The target is PtsN, a PTS IIA-like nitrogen-regulatory protein from Paracoccaceae: MEIRDLLALEAVCRQSRASSKKQLFNDIAAKAAEVYGLDPRSVFEALMDREKLGGTGMGRGVAAPHARLAGVEDIRGVFVKLDKPLDFDAADGLPVDLVFALIAPEDAGADHLRALARVSRALRDGGVCAKLRSCTEQSALHAVLSEKVQTRAA

The starting design is a 67-residue minibinder: DKEEKLKAFEEQLEEIERWIMELLKEMENADPKRIKELLEDIEDYVFESIDSLIAKFEKFVEKQEKQ

In silico complex, binder last:
């Protein structure tokens, strides 16, 4: 499973002016509806409900909001680059400017975690994050995110 | 409040438990290559999630002791 299998080009939001997590998740839900045909109210509620348990910040300015949702057939991603970093309750205390949201079927099983692990591995890479922060074009962002993640070095 | 915060921590632990249970089910019928891939997924996300949750819980306890 690769990030390119999860993330449509049109689901890359190259510049978001959202000033709160609520506004951001509304924007993500609208994008998921537009690109993937998902119900925006259901997407918004699922992501907000999970985020309320505790922020999904992974550190180094990255967050991976996620939720399982009924009526979803495939794991789908939405990537957002925020103009102004938002607090996602990351353990390192840093605010987040790179957001990769994942919406999974209720019956995704281990594939839900596998998708989260791929996103985490890609966005843990400082070189990848530096490229994402310097890119201004949607297609360039998608290309960087779609690069094959290096296997663990031997 | 404190009670709501502790319930939220418990629910996050339950989410992690669900992921572990789903992985163990996948491993029952997996060949060695697939098992290695699943263990890497645990390392890439599950362990990091546990460490993050513990760190946040320790900060919460520290704030309670100061109040």
């Amino acid at each position: 499973m690769e990030i390119r299998d999860l993330l449509a080009l049109e689901a890359v939001c190259r510049q978001s002016r959202a000033s709160s997590k609520k506004q951001l998740f509304n924007d993500i839900a609208a994008k998921a509806a537009e690109v993937y045909g998902l119900d925006p109210r259901s997407v918004f509620e699922a992501l907000m409900d999970r985020e309320k348990l505790g922020g999904t910040g992974m550190g180094r300015g990255v967050a991976a909001p996620h939720a399982r949702l009924a009526g979803v057939e495939d794991i789908r991603g939405v990537f957002v680059k925020l103009d102004k970093p938002l607090d996602f309750d990351a353990a390192d205390g840093l605010p987040v400017d790179l957001v990769f949201a994942l919406i999974a079927p209720e019956d995704a099983g281990a594939d839900h975690l596998r998708a989260l692990a791929r996103v985490s591995r890609a966005l843990r890479d400082g070189g990848v994050c530096a490229k994402l922060r310097s890119c201004t074009e949607q297609s360039a962002l998608h290309a960087v995110l779609s690069e094959k993640v290096q296997t663990r070095a031997a | 409040d404190k009670e709501e915060k502790l319930k939220a921590f418990e629910e996050q632990l339950e989410e992690i438990e669900r992921w572990i249970m789903e992985l163990l089910k996948e491993m029952e019928n997996a060949d060695p290559k697939r098992i290695k891939e699943l263990l890497e997924d645990i390392e890439d996300y599950v362990f990091e999630s546990i460490d993050s949750l513990i760190a946040k819980f320790e900060k919460f306890v520290e704030k309670q002791e100061k109040q």

The site on PtsN combines nonpolar residues (L53, M58, L113, L116, A117) with many arginines, including R50, R68, R114, R121, R124 and R152. Binder helix 1 runs from target L53 past H66 to A110. Binder helix 2 lies along the target helix bearing L113 to R124 and reaches the loop residue D89.

Everything said here about structures and binding comes from computational prediction, not measurement. Each mutant is built on and compared with the best design so far, called the current lead.

## Mutant 1: Y45Q

One would expect Y45Q to bind far more weakly than the starting design. Y45, on binder helix 2, rests against target L113, L116 and A117, and with glutamine there the binder has no reliable placement. A smaller, polar side chain probably cannot cover this hydrophobic patch as the ring does.

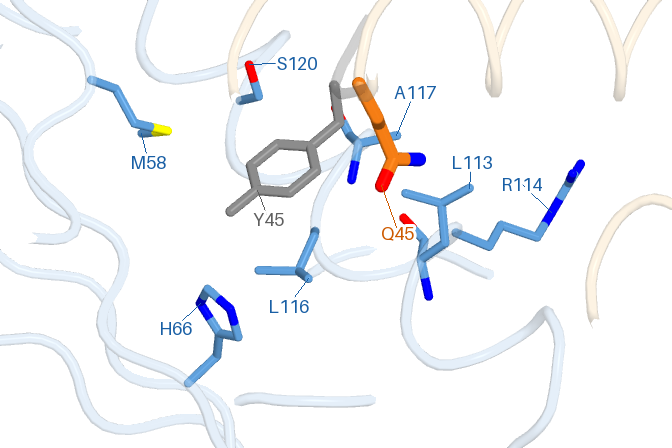
Y45Q laid onto the earlier design's pose, with the old side chain gray, the new one orange and target residues, including L113, L116 and A117, blue. The close-ups each come from a single predicted structure, whose polar contacts are dashed; a bond that most other predictions lack is treated as absent in the text.

## Mutant 2: E37D

E37D is predicted to leave binding about unchanged, and is not kept. The helix 2 glutamate forms a salt bridge with target R114, while the shorter aspartate makes no lasting contact. That bridge appears dispensable.

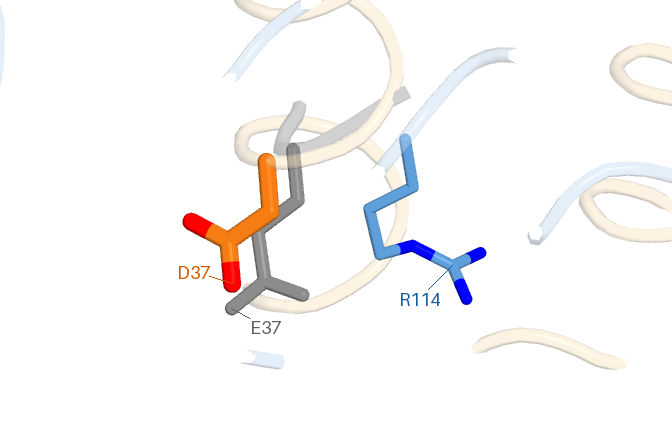
E37D with target R114.

## Mutant 3: D44S

Introduce D44S and what you get is a steep decline in predicted binding. On helix 2, D44 sits against target A117 and R121, pairs with R124 and R152, and makes backbone hydrogen bonds to S120 and R124. The serine mutant has no clear binding mode, suggesting that these arginines need a negative partner.

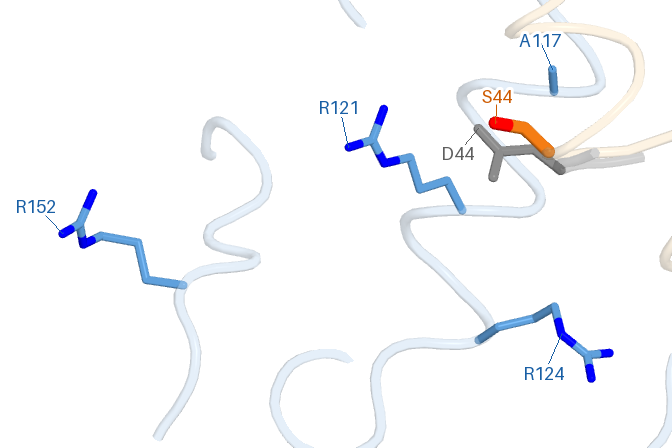
D44S with target A117, R121, R124 and R152.

## Mutant 4: E15F

E15F likely disfavors complex formation. E15, on helix 1, forms a salt bridge with target R50 and a hydrogen bond with H66. Phenylalanine can supply neither, which may be why the modelled complex becomes uncertain.

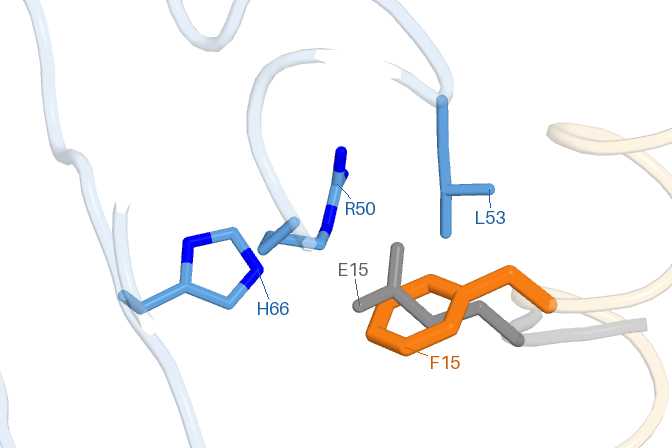
E15F with target R50, L53 and H66.

## Mutant 5: E48I

If E48I is introduced, binding is expected to improve. The helix 2 glutamate has no stable partner, whereas isoleucine lies against target R124, presumably using the arginine's nonpolar stem. Binder W19 also gains contact with target L113. This mutant becomes the current lead.

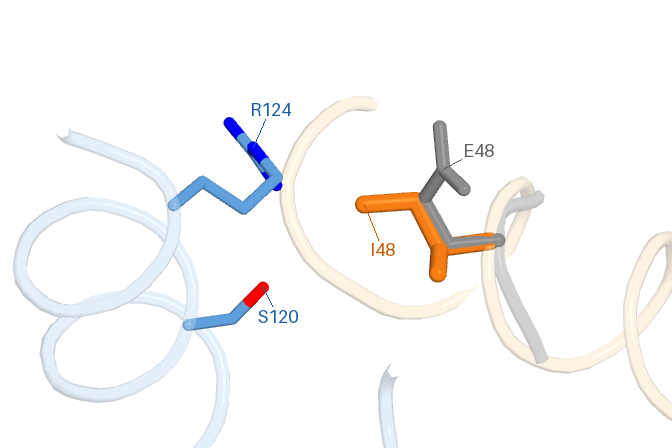
E48I with target S120 and R124.

## Mutant 6: R34L

In the modelled complex, R34L binds more favorably than the current lead. R34 on helix 2 puts a positive charge near target R114. Leucine only grazes that residue, so relief of repulsion is a plausible cause. Among other shifts, binder L38 meets target R114 and binder D41 pairs with target R121, while binder A8 leaves target L53. The swap is kept.

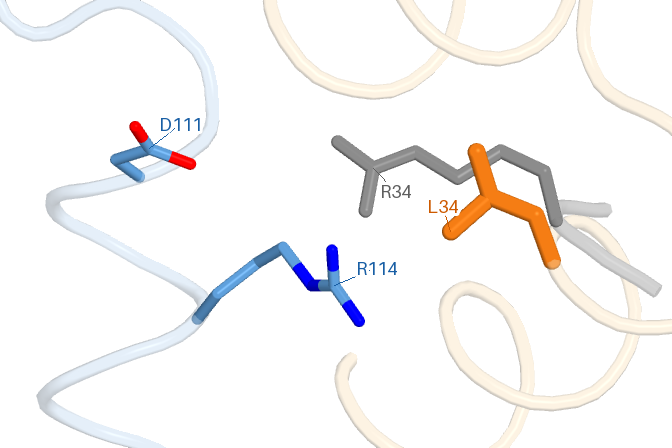
R34L with target D111 and R114.

## Mutant 7: D44P

One would expect D44P to bind much more weakly than the current lead. In the lead, D44 forms salt bridges with target R121 and R124, and with proline no dependable complex emerges. Like serine, proline removes the charge, and it may also distort helix 2.

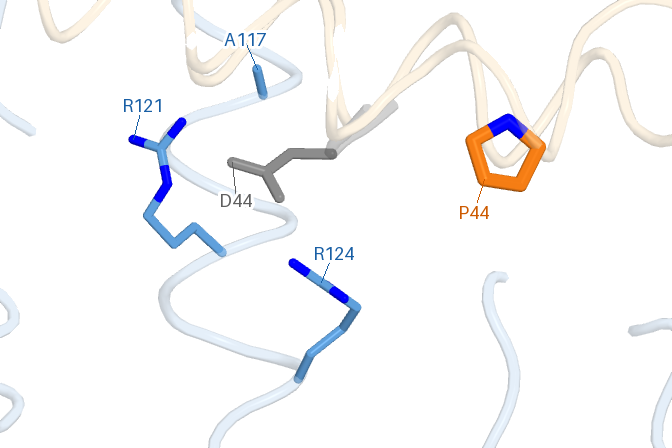
D44P laid onto the earlier design's pose, with target A117, R121 and R124.

## Mutant 8: L23A

L23A strengthens predicted binding and is carried forward. The helix 1 leucine presses on target L113, while alanine only brushes A110 and L113. Target R114 loses its contacts with binder E37, L38 and D41 and pairs with binder E26, which also nears the like-charged target D111. Binder A8 regains target L53. The smaller side chain may let helix 1 settle better.

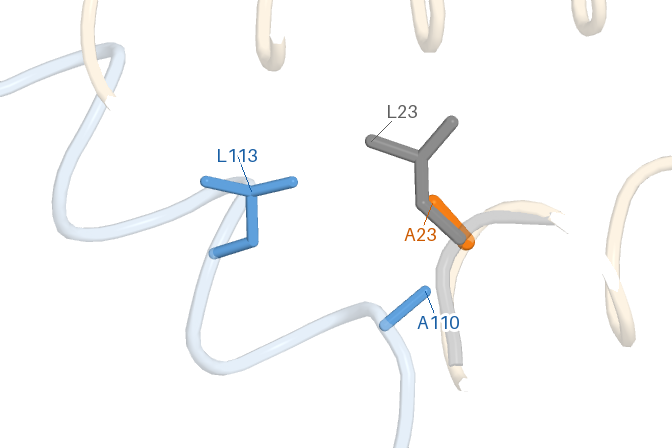
L23A with target A110 and L113.

## Mutant 9: Q12E and E40D

Introduce Q12E with E40D and computed binding declines. On helix 1, position 12 trades packing and a backbone hydrogen bond at target L53 for a salt bridge with R50. Position 40, on helix 2, skims target R121 either way. Binder E15 loses its bond to target H66, and binder K56 its pairing with target D89. The new bridge may not repay these losses, though neither swap is tested alone.

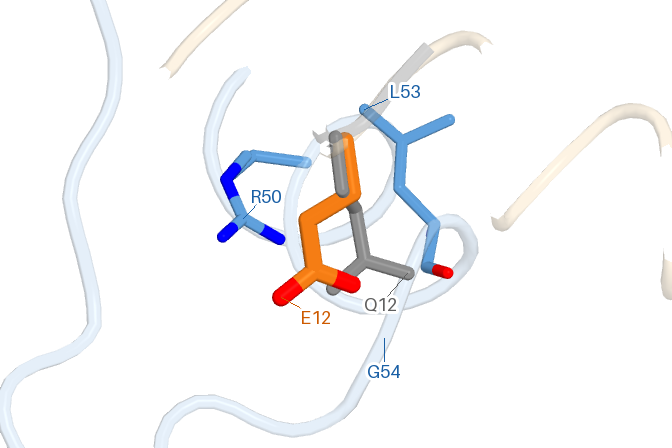
Q12E with target R50, L53 and G54.

## Mutant 10: K56Y

K56Y likely disfavors complex formation strongly. K56, on helix 2, hydrogen-bonds to the backbone of target G55, lies against D89 and A91, and forms a salt bridge with D89. Tyrosine holds none of these contacts, and binder K59 loses its bond to the target A91 backbone. These loops seem to suit a flexible, positive side chain.

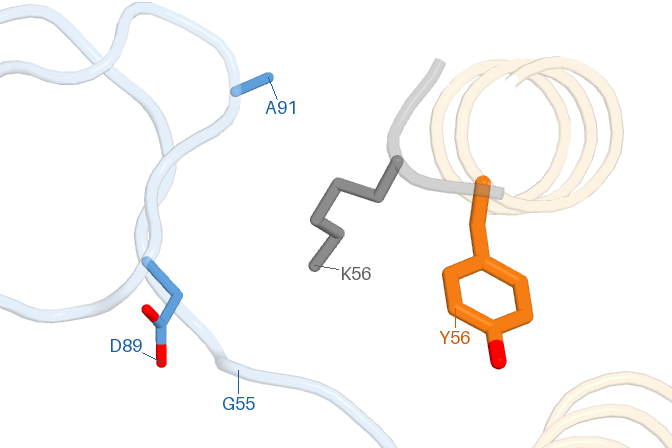
K56Y with target G55, D89 and A91.

## Mutant 11: E4A and S52I

If E4A and S52I are introduced together, binding is predicted to improve, and both join the current lead. Position 4, on helix 1, has no persistent target contact before or after. On helix 2, S52 hardly reaches target A91, whereas I52 nestles against M58, and binder Y45 adds contact with target S120. The hydrophobic pairing with methionine is a reasonable explanation, but the two swaps' effects cannot be separated.

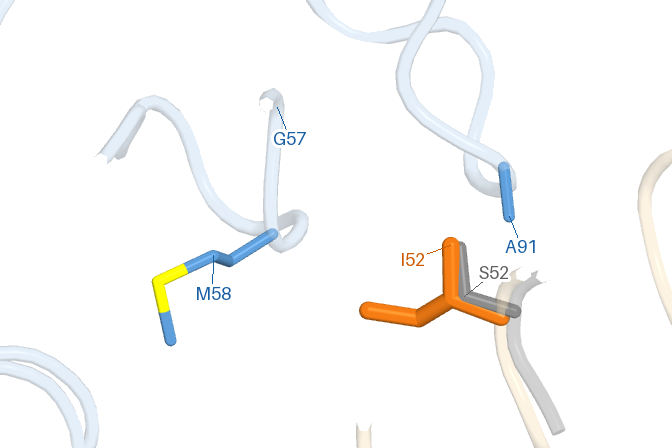
S52I with target G57, M58 and A91.

## Mutant 12: W19N

As modelled, W19N binds far less favorably than the current lead. The helix 1 tryptophan spans target H66, L113 and L116 and hydrogen-bonds to H112. Asparagine is probably too small and polar to fill that space, and the mutant cannot be placed with confidence.

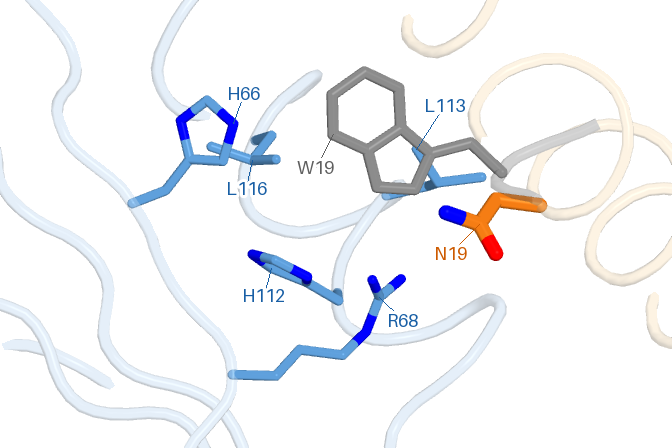
W19N with target H66, H112, L113 and L116.

## Mutant 13: I20V

One would expect I20V to bind far more weakly than the current lead. I20, on helix 1, has no consistent target contact, yet valine leaves the binding mode unresolved. The contacts do not explain this, though isoleucine may support the binder's own fold.

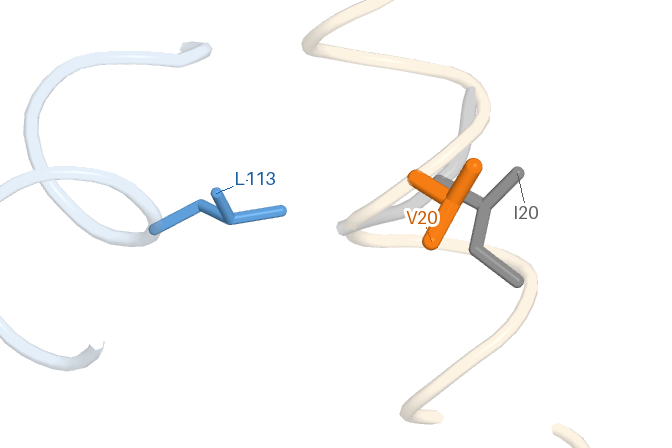
I20V with target L113.

## Mutant 14: A8W

A8W greatly weakens predicted binding. The helix 1 alanine fits against target L53, and the tryptophan mutant finds no convincing position on the target. The large ring may simply lack room.

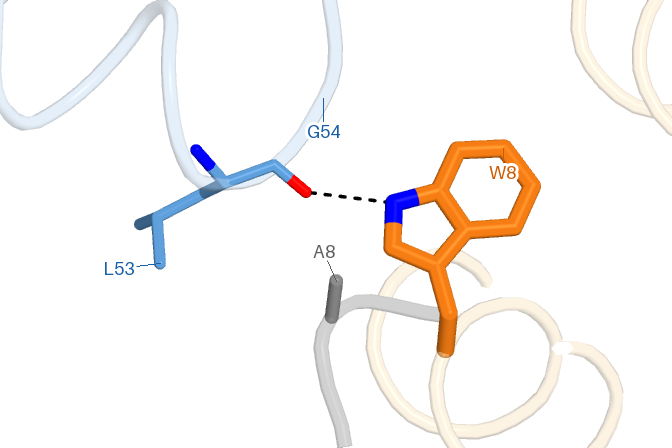
A8W with target L53 and G54.

## Mutant 15: A55E

Introduce A55E and what you get is essentially no shift in computed binding. On helix 2, glutamate turns a glancing contact with target A91 into a fuller one, but its charge gains no partner, which may explain the lack of benefit. The current lead stays.

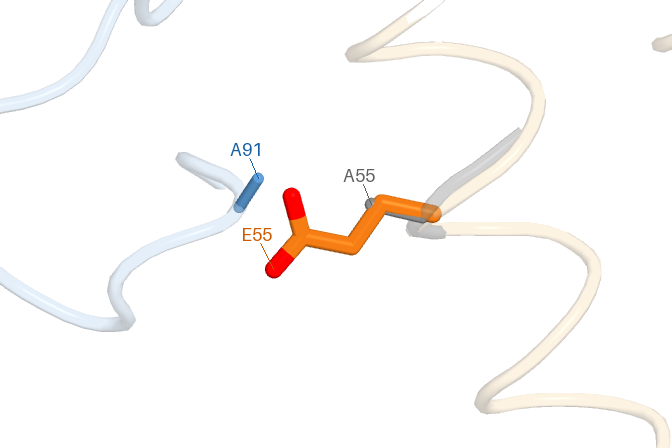
A55E with target A91.

## Mutant 16: A8L and E22L

Together, A8L and E22L likely disfavor complex formation. These helix 1 positions still touch target L53 and G109, respectively, but L22 cannot keep the salt bridge to target R68. Binder Q12 loses its hydrogen bond to target L53, and binder E15 its bridge to target R50. These losses appear to outweigh new helix 2 contacts with target R114 and A117, although neither swap can be blamed alone.

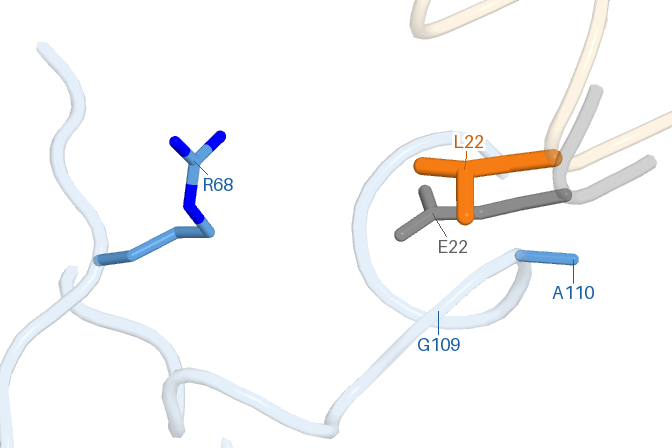
E22L with target R68, G109 and A110.

## The best design and what PtsN wants

Mutant 11 is the best design overall. It carries E4A, L23A, R34L, E48I and S52I, and is predicted to bind far better than the start, with a confidently modelled interface.

Its sequence is: DKEAKLKAFEEQLEEIERWIMEALKEMENADPKLIKELLEDIEDYVFISIDILIAKFEKFVEKQEKQ

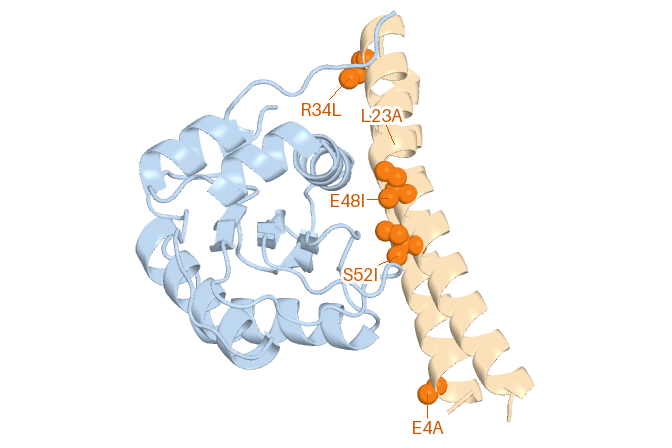
The whole final complex, with the target pale blue, the binder pale orange and side chains that differ from the start as orange spheres.

The predictions favor large aromatics at binder W19 and Y45, covering target L113 and L116. Around them they favor complementary charges: binder E15 at target R50, D44 among the target's arginines, K56 at target D89, and possibly E22 at target R68. Nonpolar side chains suit binder position 48 beside target R124, position 34 near target R114, and probably position 52 beside target M58.

Elsewhere on the binder, the predictions favor alanine at 8 and 23 and keeping isoleucine at 20. They argue against shrinking the two aromatics to polar residues, removing the charge at 15, 44 or 56, placing a bulky ring at 8, or leaving a positive charge at 34.